Researcher: The target is a YokE-like PH domain-containing protein from Micrococcales.

Target sequence: MDGKKRDQLRAAAELQRSLRETHGDDAEAVLAQHIAETSSHSRAETSYREAMAKNRGLRFRAADANLPQQVLHPEETVYEVAVGALRSDTFPLLIVTDRRVMHVMDRLRGWTVLQEAPAASIQGAELEKRLISGRLRVHVRDGKDISMKVSEQDRTEEVAALLRHLAAGGAPPR

Starting minibinder: SKEKRKRLLKIFKTLMIGALEDFIERMEKSDYYYKEDVDFAKKIIEKVKKAKSLEELYELATKVNDLSMLAKILKFVIKTN

The predicted pose of the binder on its target:
Amino acid sequence: MDGKKRDQLRAAAELQRSLRETHGDDAEAVLAQHIAETSSHSRAETSYREAMAKNRGLRFRAADANLPQQVLHPEETVYEVAVGALRSDTFPLLIVTDRRVMHVMDRLRGWTVLQEAPAASIQGAELEKRLISGRLRVHVRDGKDISMKVSEQDRTEEVAALLRHLAAGGAPPR
Amino acid sequence: SKEKRKRLLKIFKTLMIGALEDFIERMEKSDYYYKEDVDFAKKIIEKVKKAKSLEELYELATKVNDLSMLAKILKFVIKTN
């Protein structure tokens, strides 16, 4: 066994033991309750989680929980999330909300907004398909297209369809 | 207690350094290498090694998305010890 990995496992076990010394057999439940109480239950967080859950097979990261509080207004409603092709051990995202479309990247220091455009300025979207990949392109009135390389075509086409529906003046899904 | 906080300090240093070293290894194997993130991770590792309190570790953990869960646990541990 790798000595570094062994040290990490030992430290995790020691932490668990220390928590139980202080809080008894209920230590894990007490910690979970504390974390839940300090988490946001905003419309942004709830809608983000629901939209993100549609992306099966995505490798989940602890940093995803920080996105709503770092990037979204608490009352913002997320309609869809398209997952970009893996880049530098992270998945960039294209997020469609009631206020805007955003292209974001998880960096070590925090979520970074690479490009965004107001919802009212979105003119259309398409998935430029390739053999095993594609590119989601969002057309912006009086601005540069927002584009993101993708590796999952079916979910991405659903996001593009929503963008076209909204750009045509269609009713929001929520 | 003072002795318990000293044990916890050692525990969290090991967990935080381990997580950051894991990040560096994954990034170095990646097709798209963000040198700035690797340099920042290395800088944080050195600050973790020198930290003398749980509160210092908490502050460092809040600067790194990959340490967000440890930051939450640290906040809880600081509150209860």
């Amino acid at each position: 066994m790798d000595g570094k990995k062994r040290d990490q496992l030992r430290a995790a076990a020691e932490l668990q033991r220390s928590l139980r010394e202080t809080h008894g057999d209920d230590a894990e439940a007490v910690l979970a309750q504390h974390i839940a109480e300090t988490s946001s239950h905003s419309r942004a967080e709830t809608s983000y989680r629901e939209a993100m859950a549609k992306n099966r097979g995505l490798r989940f990261r602890a940093a995803d929980a920080n996105l709503p509080q770092q990037v979204l207004h608490p009352e913002e409603t997320v309609y869809e999330v398209a997952v970009g092709a893996l880049r530098s051990d992270t998945f960039p995202l294209l997020i469609v909300t009631d206020r805007r479309v955003m292209h974001v990247m998880d960096r070590l220091r925090g979520w970074t907004v690479l490009q965004e455009a107001p919802a009212a300025s979105i003119q259309g979207a398409e998935l430029e398909k390739r053999l095993i990949s594609g590119r989601l392109r969002v057309h912006v009135r009086d601005g540069k297209d927002i584009s993101m390389k993708v590796s999952e075509q079916d979910r991405t086409e659903e996001v593009a369809a929503l963008l076209r529906h909204l750009a045509a003046g269609g009713a929001p899904p929520r | 207690s003072k002795e318990k906080r000293k044990r916890l300090l050692k525990i969290f240093k090991t967990l935080m350094i381990g997580a950051l070293e894991d990040f560096i290894e994954r990034m170095e194997k990646s097709d798209y290498y963000y040198k700035e993130d690797v340099d920042f991770a290395k800088k944080i590792i050195e600050k973790v090694k020198k930290a003398k309190s749980l509160e210092e570790l908490y502050e460092l953990a809040t600067k790194v998305n990959d340490l967000s869960m440890l930051a939450k646990i640290l906040k809880f541990v600081i509150k209860t010890n």

Modeller: All structures and outcomes here are computed predictions about the interface, not measurements.

Researcher: What does changing the binder's N to E at position 65 do?

Modeller: It is predicted to be damaging. In this loop, N65 hydrogen-bonds to target N66, Q70 and D106. Glutamate keeps only the Q70 bond and a backbone bond to target L108, and its charge may sit poorly near acidic D106.

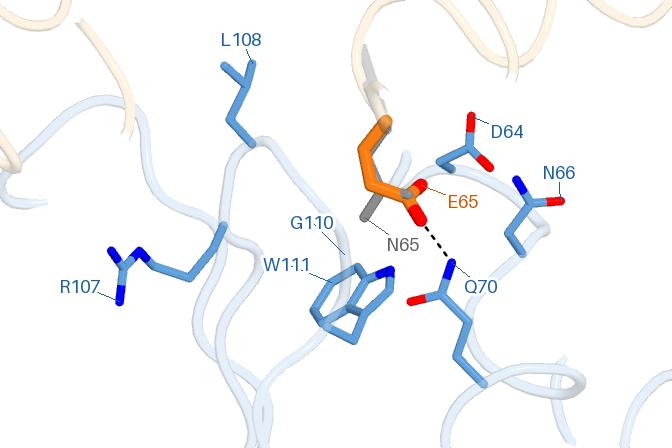
N to E at position 65 with target N66, Q70 and L108; the old side chain is gray, the new one orange and target residues blue. Throughout, dashed lines are the polar contacts of just the one model drawn; the text follows the consensus of the predictions, so the two can differ.

Researcher: And F to W at position 40, in helix 2?

Modeller: That is predicted to be tolerated. Both rings rest against target L108 and R109, so the extra bulk finds no new partner. The starting design stays.

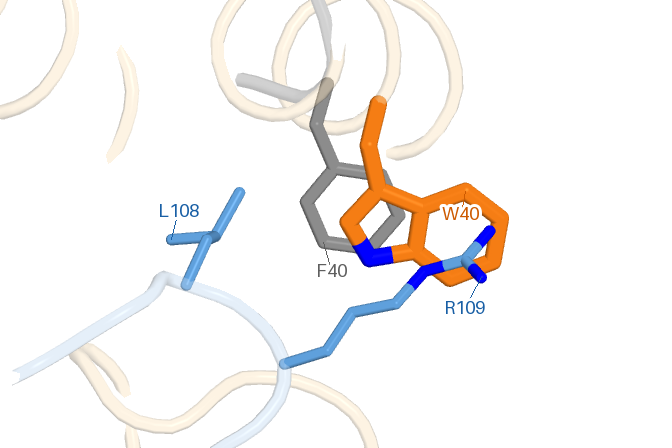
F to W at position 40, beside target L108 and R109.

Researcher: What about N to V at position 65?

Modeller: It comes out behind in the prediction. Valine keeps the backbone bond and touches target A63, L108 and G110, but that packing apparently cannot make up for asparagine's side-chain hydrogen bonds.

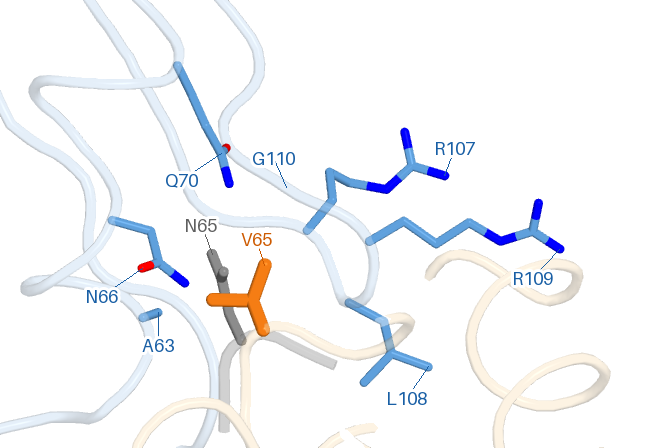
N to V at position 65, with target A63, L108 and G110.

Researcher: How does Y to H at position 32 fare?

Modeller: It is predicted to be advantageous and becomes the best design so far. Tyrosine in this loop lay against target R87 and S88. Histidine keeps the backbone bond to S88 and adds a hydrogen bond to R87, while binder D31 gains one to S88's backbone. The smaller polar ring may let these loops pair more closely.

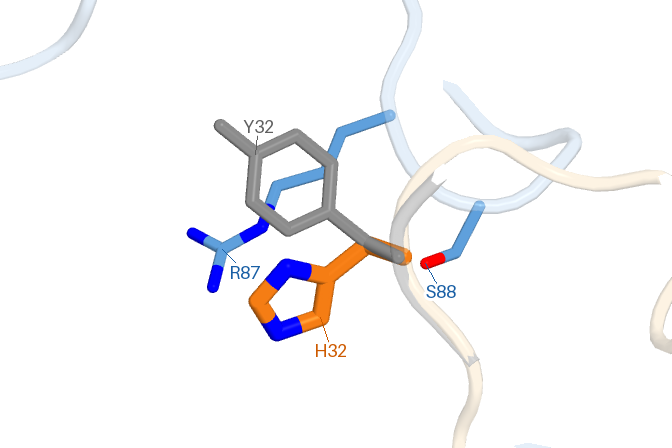
Y to H at position 32, beside target R87 and S88.

Researcher: With H32 in place, what about N to L at position 65?

Modeller: The prediction comes out level, so N65 stays. Leucine gives up the side-chain hydrogen bonds but packs against target A63, D106, G110 and W111. Reaching further than valine may let it compensate.

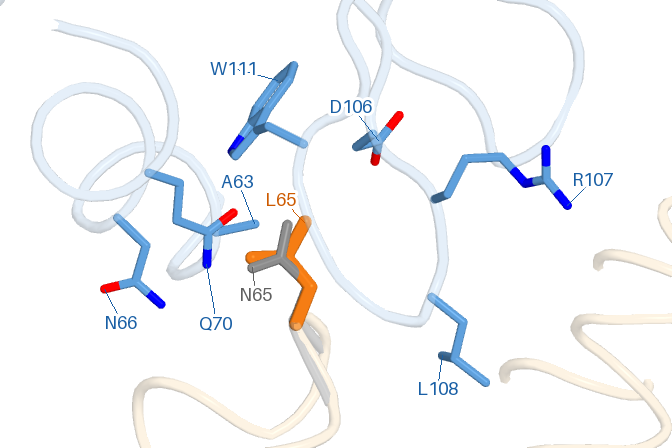
N to L at position 65, with target A63, D106 and W111.

Researcher: And N to D at position 65?

Modeller: It is predicted to be damaging. Aspartate hydrogen-bonds to target N66, Q70 and W111, but replaces the bond to D106 with a close like charge, a plausible cost. Binder R26 also loses its salt bridge to target D89.

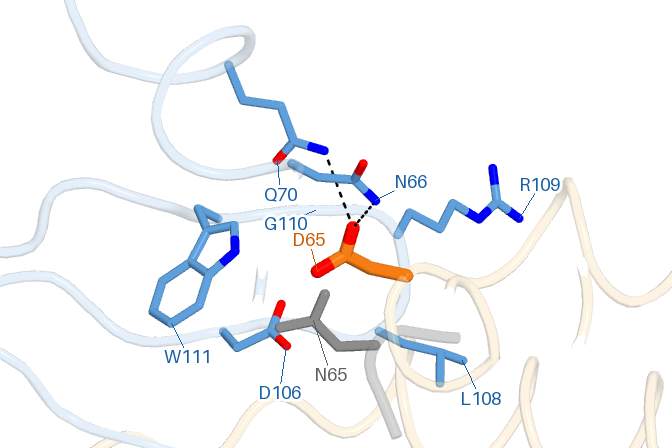
N to D at position 65, with target N66, Q70, D106 and W111.

Researcher: What happens with S to M at position 30 plus D to Q at position 37?

Modeller: This variant comes out far behind in the prediction. Methionine loses serine's contact with target S88. In helix 2, neutral glutamine still bonds to the backbone of target L108 but loses aspartate's salt bridge to R107. Binder R26, D31 and H32 also lose bonds. Neither change can be blamed alone.

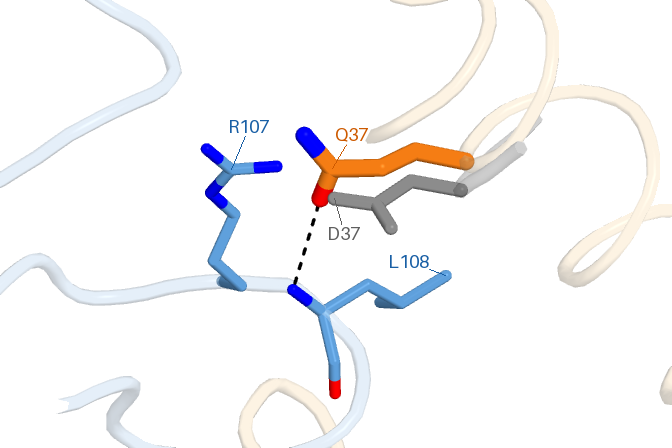
D to Q at position 37, beside target R107 and L108.

Researcher: And D to E at position 22 with F to Y at position 76?

Modeller: Together they are predicted to be damaging. In helix 1, D22 formed salt bridges with target K4 and K5, whereas the longer glutamate only grazes Q8. In helix 4, tyrosine keeps most of phenylalanine's packing and hydrogen-bonds to target H23, but loses L19. Either change could be responsible.

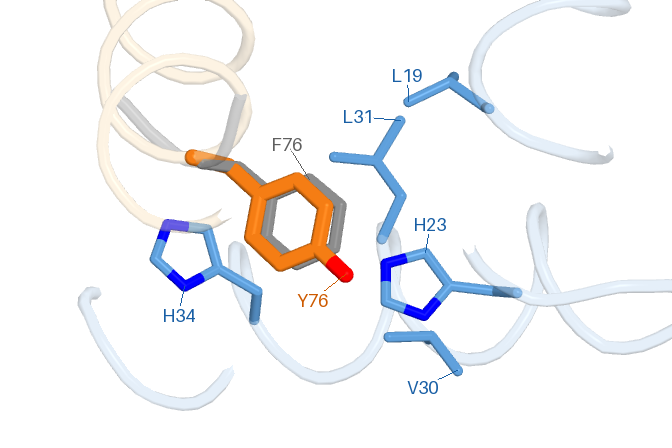
F to Y at position 76, among target L19, H23, V30, L31 and H34.

Researcher: What does N to W at position 65 do?

Modeller: It is predicted to be severely damaging. Tryptophan bonds to the backbone of target R109, but merely leans on N66 and Q70 and loses the D106 bond. The ring is probably too bulky for a site that accepts leucine.

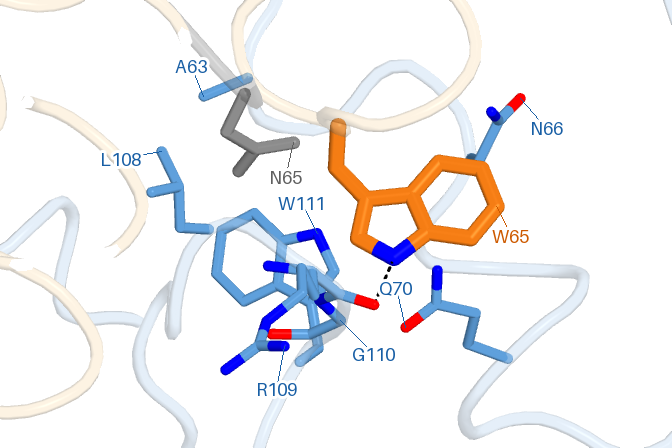
N to W at position 65, with target N66, Q70 and R109.

Researcher: How about F to E at position 23, in helix 1?

Modeller: It falls behind in the prediction. Phenylalanine packed against target L108, while glutamate finds no lasting partner, and binder R26 loses its salt bridge to target D89. A charged group seems a poor neighbour for that leucine.

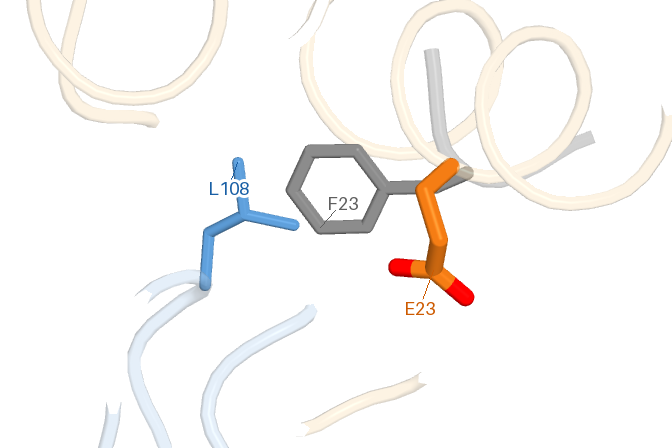
F to E at position 23, near target L108.

Researcher: And D to P at position 37?

Modeller: That is predicted to be damaging. Proline touches target D89 but loses both the R107 salt bridge and the hydrogen bond to L108's backbone. Losing the acid probably matters, and proline may also disturb the helix.

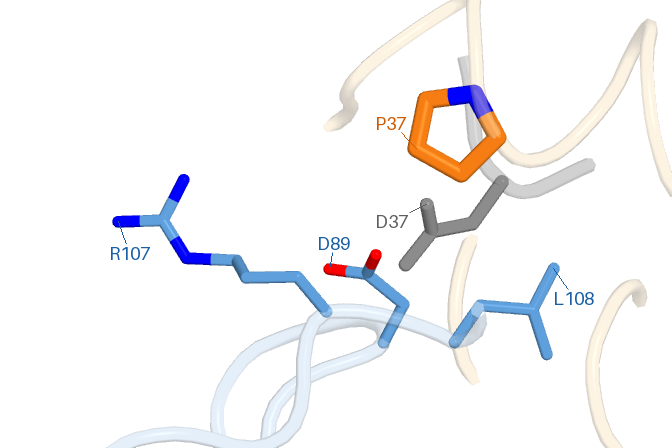
D to P at position 37, with target D89, R107 and L108.

Researcher: What about F to L at position 23?

Modeller: It comes out behind in the prediction. Leucine still meets target L108, but binder R26, S30 and D31 lose contacts with target S88 and D89. The larger ring may help position this stretch.

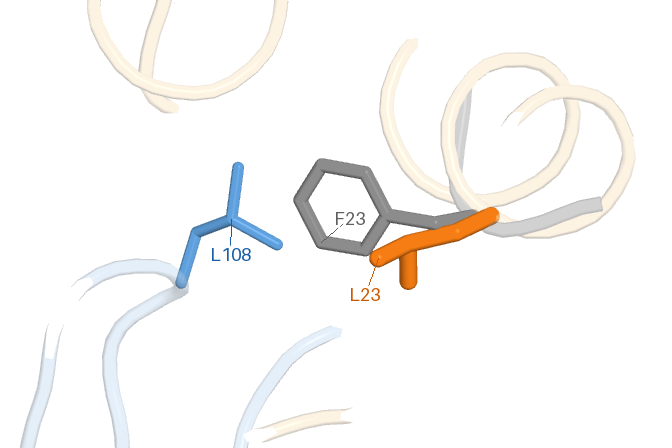
F to L at position 23, beside target L108.

Researcher: How do F to E at position 40 and K to E at position 75 fare together?

Modeller: They are predicted to be advantageous, and both join H32 in the best design so far. E40 keeps phenylalanine's contact with target L108 and turns packing on R109 into a salt bridge. In helix 4, K75 had no lasting contact, and E75 only brushes target H34. The salt bridge is a plausible cause, but neither change is isolated, and neighbouring contacts shift, with binder H32 losing its bond to target S88.

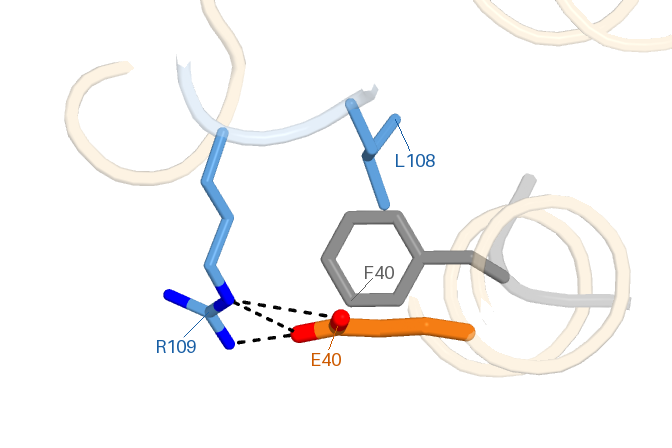
F to E at position 40, beside target L108 and R109.

Researcher: From there, what about L to W at position 8, in helix 1?

Modeller: It is predicted to be tolerated, without gain, so L8 stays. Leucine hardly reached target L15 and S18, while tryptophan packs on both and on L19. Binder K4 loses its bond to S18 and binder I11 its contact with target A11, perhaps cancelling the benefit.

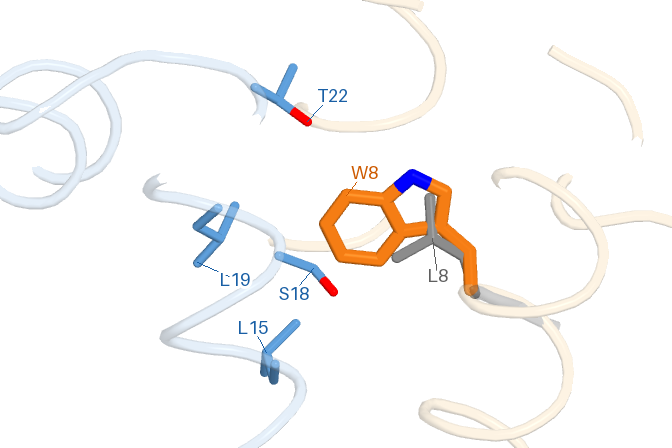
L to W at position 8, with target L15, S18 and L19.

Researcher: And Y to P at position 34?

Modeller: It is predicted to be damaging. Both loop residues touch target R107, so that contact does not explain it. Proline may reshape the loop, as binder R26 and M27 lose their packing on target R61 and M105.

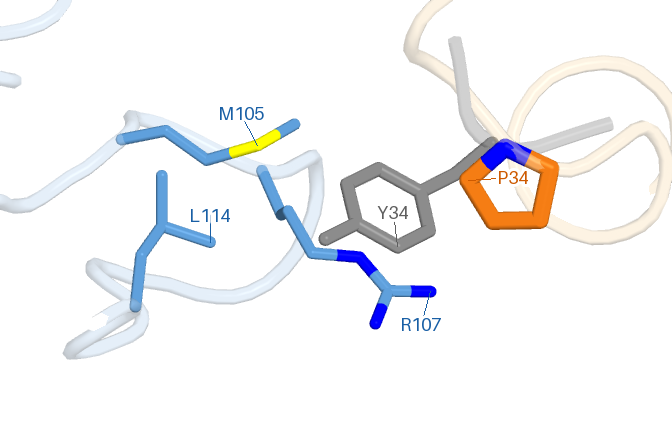
Y to P at position 34, with target M105 and R107.

Researcher: What does E to H at position 36, in helix 2, do?

Modeller: It comes out about even in the prediction, so E36 stays. Histidine loses glutamate's salt bridge to target R107 and has no stable partner. Binder D37 also pairs with that arginine, which may make this bridge dispensable.

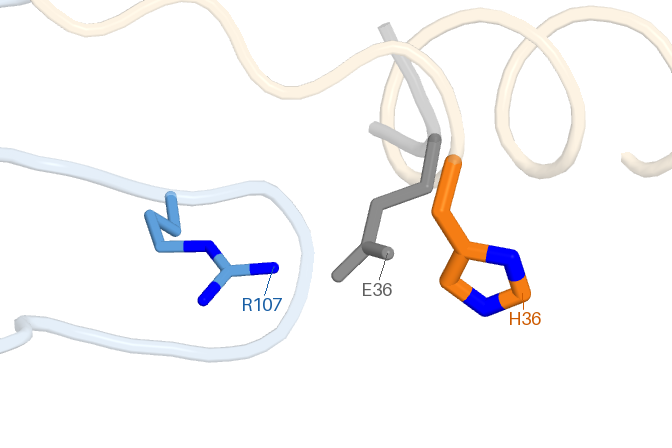
E to H at position 36, near target R107.

Researcher: Which design is best overall?

Modeller: The one with Y to H at position 32, F to E at position 40 and K to E at position 75. It comes out ahead of the start, with a confidently predicted interface.

Its sequence: SKEKRKRLLKIFKTLMIGALEDFIERMEKSDHYYKEDVDEAKKIIEKVKKAKSLEELYELATKVNDLSMLAKILEFVIKTN

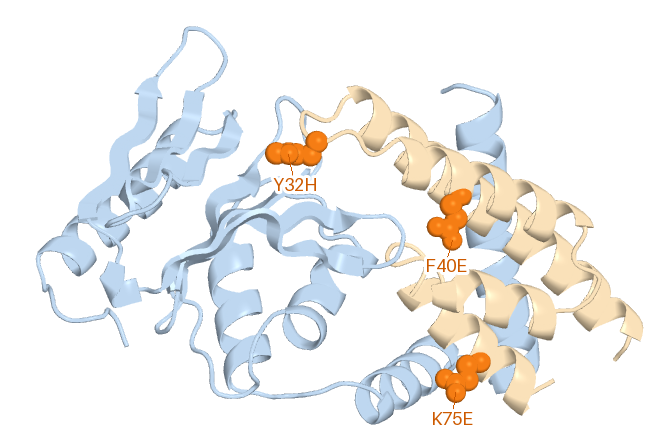
The whole final complex, with the target pale blue, the binder pale orange and side chains that differ from the start as orange spheres.

Researcher: What does this target want from a binder?

Modeller: The predictions favor nonpolar packing around target L108 and acids facing the arginines on either side. That means phenylalanine at binder position 23, aspartate at 37 for R107 and, tentatively, glutamate at 40 for R109. Position 65 suits asparagine, which hydrogen-bonds to target N66, Q70 and D106, though leucine is tolerated. Histidine is favored over tyrosine at 32, although in the final model it rests on target M105 and L114 rather than R87.

Against the target's helices, binder I11, F12, L15, I73 and F76 supply nonpolar packing, with salt bridges from R7, E21 and D22, though none was changed on its own. Larger rings at 8 and 40 bring no predicted gain. The predictions disfavor acids, valine and especially tryptophan at 65, leucine or glutamate at 23, and proline at 34 or 37.